Fitting an antibody to a P-II protein, one side chain at a time

This site on nitrogen regulatory protein P-II 1, from Fastidiosibacteraceae, poses a mixed chemical problem. Greasy loop residues sit among lysines and aspartates, so a binder has to cover hydrophobic surface while accommodating nearby charges and exposed backbone. Nothing here is measured: the structures and outcomes alike come from computation.

The target sequence is MKLITAYIKPHLLDRTREALLSTGATGITITEIKGFGRQLGHTELYRGAEYAVDFLPKIKMEVICKDEQQQDFIKAIIDTNKADKIGAGKITITHLEEVIRIRTGETDNEAV

The starting antibody Fv, numbered sequentially along each chain, is VH: QVQLKESGPGLVAPSQSLSITCTVSGFSLTGAHVHWVRQPPGKGLEWLGMMTFMGTAAYNSALKSRLSISKDNSKSQVFLKMNSLQTDDTAMYYCASWLEEPDEIKNYWGQGTSVTVSS VL: DIVMTQSPSSLAMSVGQKVTMNCKSSQSLFSDFDDNDALAWYQQKPGQSPKLLIYFASFRASGVPDRFIGSGSGTDFTLTISSVEAEDLADYFCQQLVATPFTFGGGTKVEIK

Modelled complex:
């Protein structure tokens, strides 16, 4: 299982979401973000507004997928966001040890 | 149709507080940051701070102890408060925003409001 | 804070001449997220609010004439007016947009002879 994380522009949110749903995504988490750079999980958070509040809003979109889906999901995100004249954003790909559906206890492929 | 408009007191006595309101139209405060900038007469531009789309504020560190920025999303208003005014706080005060569109960034400024600090 | 230094502080040109002004930052303005240098150029005519000319160092804002050319990268940036016109009488400011406080340069005053 993979976690695909995309840092994208807010005005591309709806198109990116629709592209992922059309590619087979079943759930998408959206977080509005502040801060800068490579902040997620693998980057130390910098305190206060002094260091890097971006002059434009940014969002984080997360989707869990099967290993065989990841290339299709990555392409959907890239194609949607690359169409913007001003290229921006990043995609990170994280291996997930396990995915568990809280209600049923189903794991991995059955949990999505 | 995007517009920002500042409204302030005009004249303020030294040691008093300044309150300025930026009213925006044509976009939502939940989708954009709003910046505050001032310009003393005949001088350059100084960034004061901003209100983020999420409702947090960032400040110029040189002025942070005297500044407070807040907003009301439902009224489309952003508020600047500055305490302990001195005569060198006399300036034109602007609000401004960057709005991102599919192929470009647009930048909008209010007309500014003049603030004079004098007894 | 990132210090922005503009030069020259003023210049006077005849219509049709090439105008070049510089903006230097104390740190790199490269924005990793935007994959661009986060530098803007503004024009401010007497009695008016600033108007965006250039963003991301070299992208011309909508409605800005082709004679306005932004260039440079990292810490050294240039605004060029390829053939100055009478309406270009203004102050010009650069601004870095990579880190708060989003500081401005001191400005370049362009006068038309």
């Amino acid at each position: 299982m993979k976690l695909i994380t995309a840092y994208i522009k807010p005005h591309l949110l709806d198109r990116t979401r629709e592209a992922l749903l059309s590619t087979g995504a079943t759930g998408i988490t959206i977080t509005e973000i502040k801060g800068f750079g490579r902040q997620l999980g693998h980057t130390e958070l910098y305190r206060g507004a002094e260091y890097a509040v971006d002059f434009l809003p940014k969002i984080k979109m997360e989707v869990i997928c099967k290993d065989e889906q990841q290339q299709d999901f990555i392409k959907a995100i890239i194609d949607t966001n690359k169409a913007d004249k001003i290229g921006a954003g990043k995609i990170t790909i994280t291996h997930l040890e396990e995915v568990i559906r809280i209600r049923t206890g189903e794991t991995d492929n059955e949990a999505v | 149709q995007v517009q920002l408009k500042e409204s302030g007191p005009g004249l303020v006595a030294p040691s008093q507080s300044l309150s300025i309101t930026c009213t925006v139209s044509g976009f939502s405060l939940t989708g954009a940051h709003v910046h505050w900038v001032r310009q003393p007469p005949g001088k350059g531009l100084e960034w004061l701070g901003m209100m983020t789309f999420m409702g947090t504020a960032a400040y110029n560190s040189a002025l942070k102890s005297r500044l407070s920025i807040s907003k009301d999303n439902s009224k489309s208003q952003v508020f600047l408060k500055m305490n302990s005014l001195q005569t060198d706080d006399t300036a034109m005060y602007y609000c401004a925003s960057w709005l991102e569109e599919p192929d470009e960034i647009k930048n909008y400024w209010g007309q500014g409001t003049s603030v004079t600090v004098s007894s | 804070d990132i210090v922005m230094t503009q030069s020259p502080s003023s210049l006077a040109m005849s219509v049709g001449q090439k105008v070049t002004m510089n903006c230097k930052s104390s740190q790199s303005l490269f924005s990793d997220f935007d994959d661009n240098d986060a530098l803007a150029w503004y024009q401010q005519k007497p009695g008016q609010s600033p108007k965006l000319l250039i963003y991301f160092a070299s992208f011309r804002a909508s409605g800005v004439p082709d004679r306005f050319i932004g260039s440079g990268s990292g810490t050294d940036f240039t605004l060029t007016i390829s053939s100055v016109e009478a309406e270009d009488l203004a102050d010009y400011f650069c601004q870095q947009l990579v880190a708060t406080p989003f500081t401005f340069g001191g400005g370049t005053k362009v006068e038309i002879k």

At the start, residues from both antibody chains surround target Phe55. Light Phe33 lies against target Tyr7, Ile8 and their neighbors, while heavy Glu100 and light Asp32 form salt bridges. Each round mutates the best design so far, the template.

Round 1 tries heavy A58L + heavy Y59K + light Y55E, and the predicted interaction is far weaker. Neither heavy CDR-H2 position had a steady target contact, whereas light Tyr55, in the framework, rested on target Ile86. A carboxylate beside that hydrocarbon could be costly, but the variant cannot be placed reliably and no mutation is isolated. The template stays.

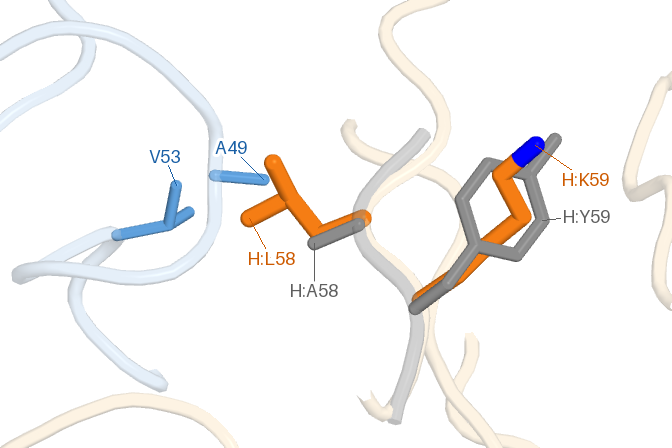
Heavy A58L + heavy Y59K, overlaid on the earlier design's pose near target Ala49 and Val53, with old side chains gray, new ones orange and target residues blue. Here and below, any dashes link polar atoms that lie close in one sampled model; the description keeps to bonds found in a majority of the models.

In round 2, heavy D103N neither tightens nor loosens the modelled grip appreciably. This CDR-H3 aspartate sat near the like charge of target Asp84. Asparagine removes that repulsion, keeps the hydrogen bond to the target Lys85 backbone and adds a backbone hydrogen bond with Asp84. Elsewhere, heavy Pro102 meets target His11, but light Asp32 loses its salt bridge to target Arg38, so the changes may cancel. The template is unchanged.

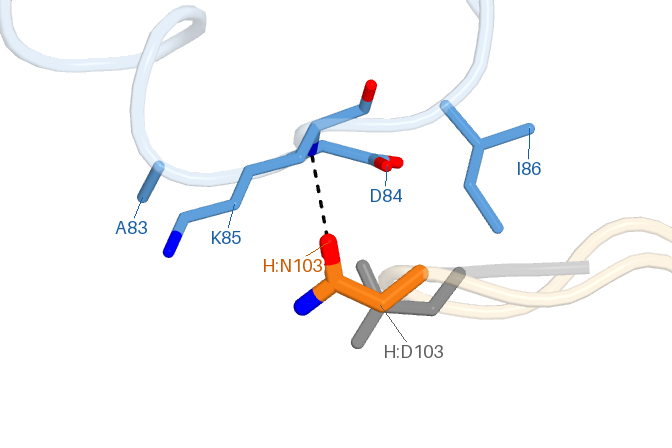
Heavy D103N beside target Asp84 and Lys85.

With light D34E in place for round 3, the antibody is expected to bind about the same. In CDR-L1, closeness to the like charge of target Asp54 gives way to a salt bridge with target Lys58. That looks attractive, but exposed ion pairs often barely repay the cost of shedding water. The mutation is not kept.

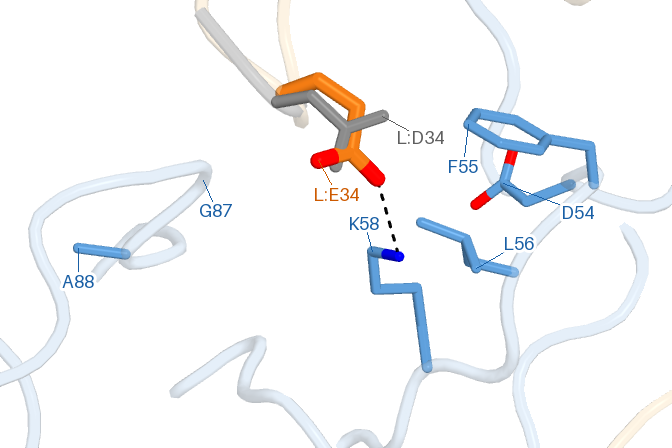
Light D34E near target Asp54 and Lys58.

Round 4 combines heavy G31K + heavy D103N + light Q27L, and predicted affinity is gained. Heavy position 31 only grazes target Pro57 before and after, and light position 27 has no steady contact either way. Heavy Asn103 hydrogen bonds as in round 2 and packs against target Asp84 and Lys85, while the bridge to target Arg38 again disappears. Since D103N alone was neutral, the gain seems to need at least one companion, though the contacts do not show why. All three enter the template.

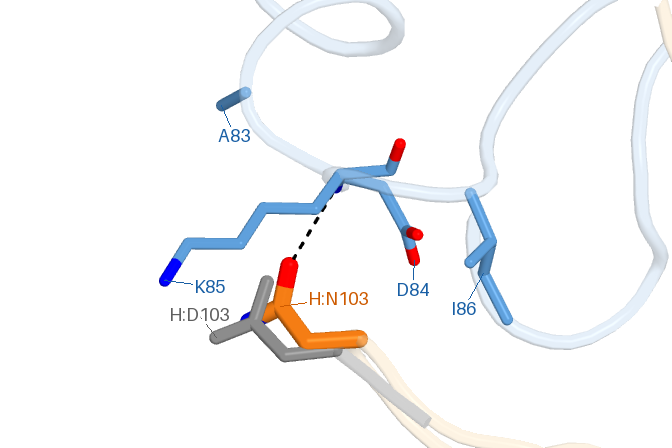
Heavy D103N among target Ala83, Asp84, Lys85 and Ile86.

Applied to this template in round 5, light L97V disfavors binding in the model. Both side chains touch target Phe55 from CDR-L3, but valine is shorter and probably fills the space beside the ring less well. Heavy Ile105 also loses contact with target Ile86. Leucine stays.

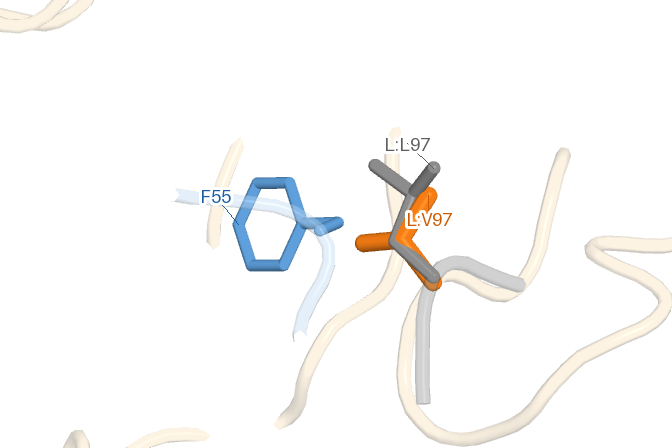
Light L97V next to target Phe55.

The computed consequence of round 6, light T100W, is weakened binding. Threonine only brushed target Val53, whereas tryptophan packs against both Ala52 and Val53, and light Ile2 and Leu27 reach target Leu40. However, light Phe33 loses its backbone-to-backbone hydrogen bond with target Gly89. The bulky ring may buy contact at the edge by disturbing the central fit, and it is discarded.

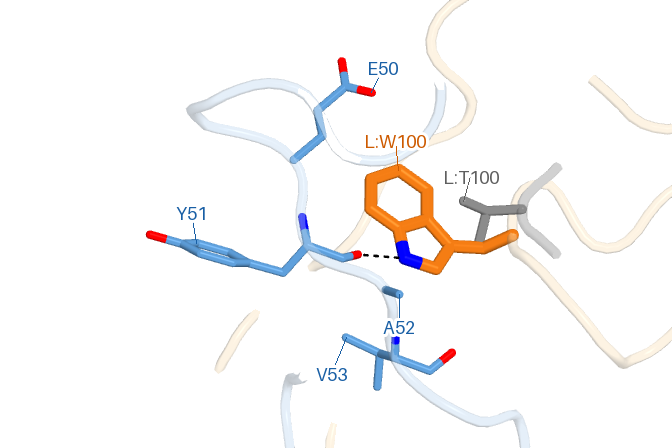
Light T100W by target Ala52 and Val53.

Round 7, light F56Y, makes the predicted interaction weaker. The CDR-L2 ring still contacts target Phe55 and Ile86, where a hydroxyl may be awkward to accommodate. Light Asp34 gains a salt bridge to target Lys58, but heavy Glu100 approaches the like charge of target Asp84, and heavy Met54 leaves target Lys34. The backbone bond to target Gly89 is lost again, hinting that it matters. Phenylalanine remains.

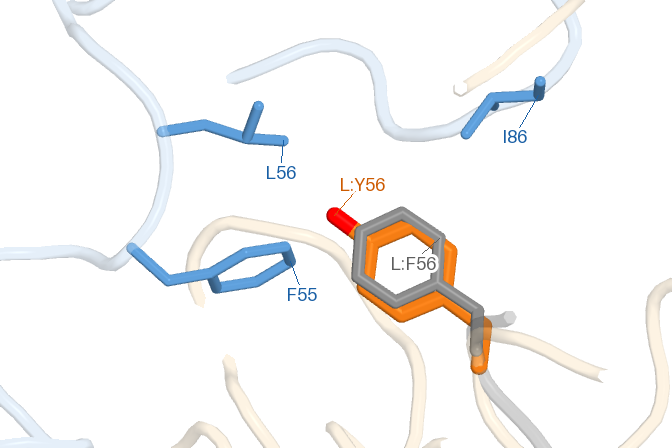
Light F56Y with target Phe55, Leu56 and Ile86.

In round 8, heavy H33V loosens the modelled grip drastically. This CDR-H1 histidine hydrogen bonded to the target Asp54 backbone and lay against Phe55, Leu56 and Pro57. Valine offers neither a flat ring nor a polar group, which may explain why no dependable pose emerges. Histidine is retained.

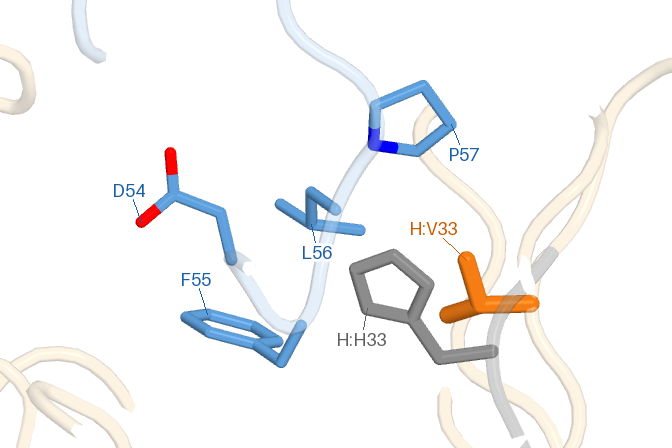
Heavy H33V at the target stretch from Asp54 to Pro57.

With heavy F53Y in round 9, the antibody is expected to bind better. The CDR-H2 ring keeps its packing on target Glu32 and Pro57 and now hydrogen bonds to the backbones of target Ile33 and Lys58. Unlike in round 7, the added hydroxyl finds partners, apparently outweighing the loss of contact between heavy Ile105 and target Ile86. This variant becomes the template.

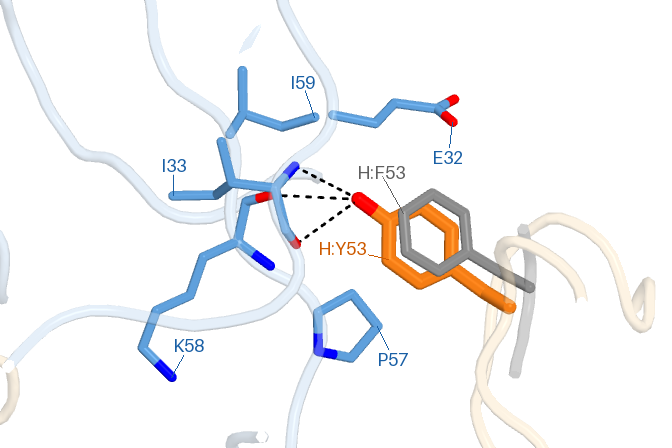
Heavy F53Y among target Glu32, Ile33, Pro57 and Lys58.

As a result of heavy Y53K in round 10, a great deal of predicted affinity is lost. Lysine might seem a match for target Glu32, but the model settles on no convincing arrangement. Taken together, phenylalanine, tyrosine and lysine suggest that the ring provides the footing and the hydroxyl improves it. Tyrosine stays.

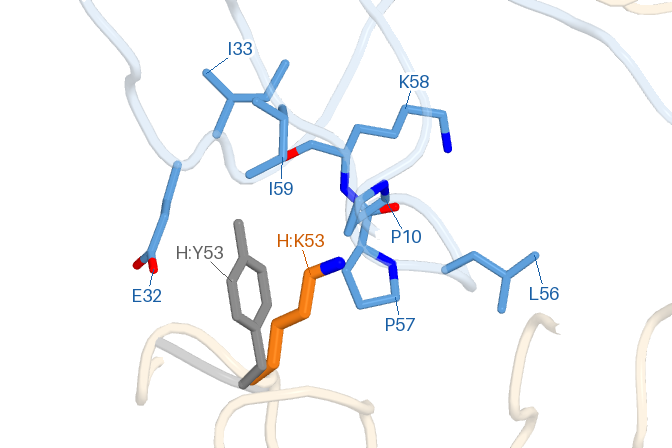
Heavy Y53K, overlaid on the earlier design's pose near target Glu32, Pro57 and Lys58.

Round 11 applies heavy T56N + heavy Y59F + light Y55D, which strongly disfavors binding in the model. Heavy Thr56 had rested on target Lys34, heavy Tyr59 had no steady contact, and light Tyr55 had covered target Ile86. The variant's position is too uncertain to read new contacts. An acid at light 55 is a suspect shared with round 1, but both rounds also alter CDR-H2. None is kept.

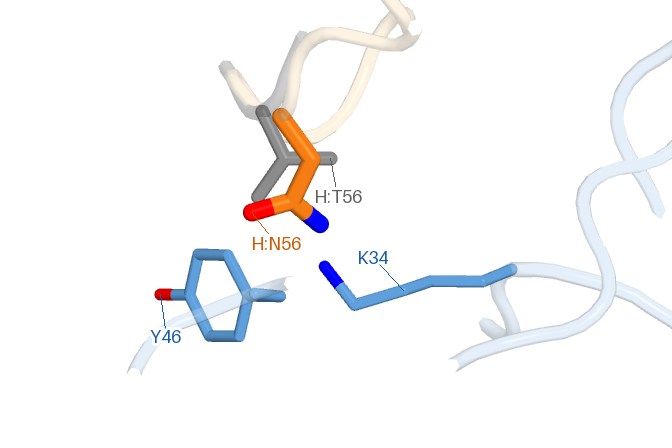
Heavy T56N, overlaid on the earlier design's pose near target Lys34 and Tyr46.

For round 12, heavy H35E + light A99V + light P101H, the computed consequence is roughly preserved binding. Heavy position 35 gives up its contact with target Phe55, and heavy Trp98 leaves target Leu56. Two previously idle CDR-L3 positions approach the target: light Val99 packs on Leu40 and Ala52, and light His101 skims His42. Light Ser28 adds a backbone hydrogen bond with target Arg38, and heavy Ile105 regains target Ile86. Gains may offset losses, and the template stands.

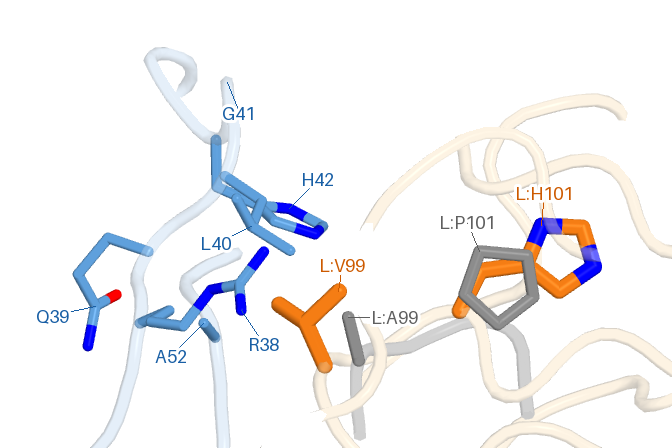
Light A99V + light P101H near target Leu40, His42 and Ala52.

Round 13, heavy Y59F + heavy P102V + light F102E, makes the predicted interaction weaker. Heavy position 59 still has no steady contact, and heavy 102 shifts from target His11 to Asp84, an acid that heavy Glu100 also approaches. Light Phe102 packed against target Phe55, whereas glutamate hardly reaches it or Val53. Replacing that ring with a charge is a plausible cause, though not an isolated one. The set is dropped.

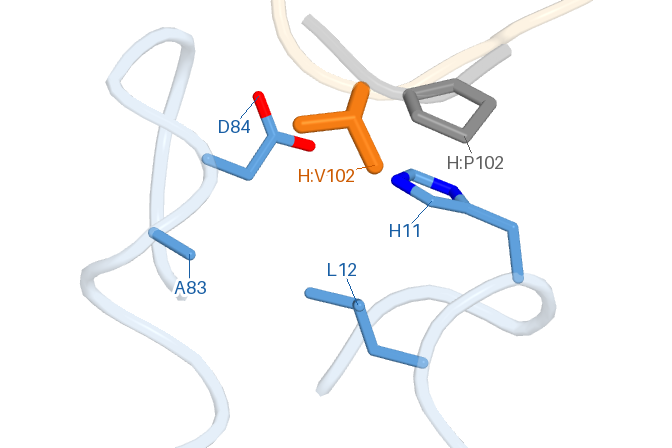
Heavy P102V near target His11 and Asp84.

In round 14, light V98I leaves the modelled grip much as it was. Neither side chain makes steady contact from this CDR-L3 position, so the extra carbon seems to have little to do. Valine remains.

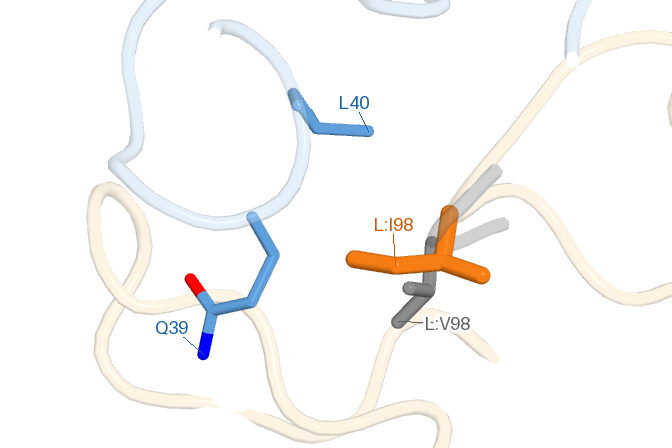
Light V98I with target Gln39 and Leu40.

With light N36R in round 15, the antibody is expected to bind better. Asparagine had no steady contact, but the longer arginine reaches from CDR-L1 to hydrogen bond with the target Lys85 backbone. Heavy Glu100 now touches target Ile86, and backbone hydrogen bonds join heavy Glu101 to target His11 and light Asp32 to target Lys90. These gains seem to outweigh lost packing of heavy His33, heavy Trp98 and light Tyr55 against target Phe55, Leu56 and Ile86, respectively. The mutation is kept.

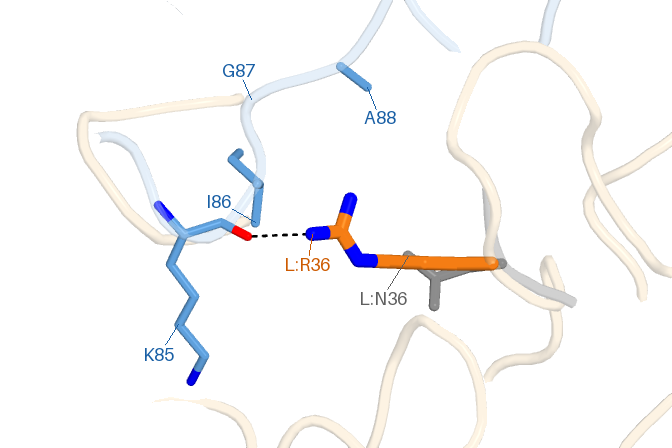
Light N36R beside target Lys85 and Ile86.

The best design therefore carries heavy G31K + heavy F53Y + heavy D103N + light Q27L + light N36R. It is predicted to bind far better than the start, with moderate confidence in the modelled interface.

Its sequence is VH: QVQLKESGPGLVAPSQSLSITCTVSGFSLTKAHVHWVRQPPGKGLEWLGMMTYMGTAAYNSALKSRLSISKDNSKSQVFLKMNSLQTDDTAMYYCASWLEEPNEIKNYWGQGTSVTVSS VL: DIVMTQSPSSLAMSVGQKVTMNCKSSLSLFSDFDDRDALAWYQQKPGQSPKLLIYFASFRASGVPDRFIGSGSGTDFTLTISSVEAEDLADYFCQQLVATPFTFGGGTKVEIK

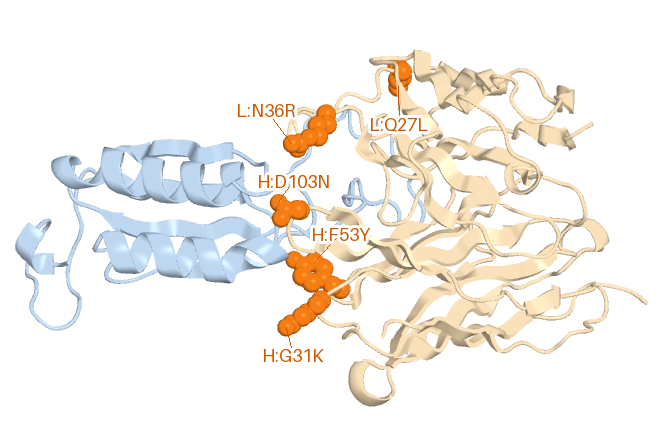
The whole final complex, with the target pale blue, the antibody pale orange and side chains that differ from the start as orange spheres.

The predictions favor close hydrophobic cover for target Phe55 and Ile86, including leucine at light 97, phenylalanine at light 56 and probably phenylalanine at light 102. By target Pro57, they favor histidine at heavy 33 and an aromatic ring at heavy 53, with tyrosine the best tried. Light Phe33, with its backbone bond to target Gly89, and heavy Glu100, paired with target Lys9, appear to be anchors, though neither was mutated.

The clearest predicted gains come from polar side chains that reach target backbone: heavy Tyr53 at Lys58 and light Arg36 at Lys85. Heavy Asn103 also suits this pattern, but improves the prediction only in combination. The models argue against shrinking central side chains, adding tryptophan at light 100 or a hydroxyl at light 56, and, more tentatively, replacing interface aromatics with charged residues. An extra salt bridge or more contact at the edge need not improve predicted binding.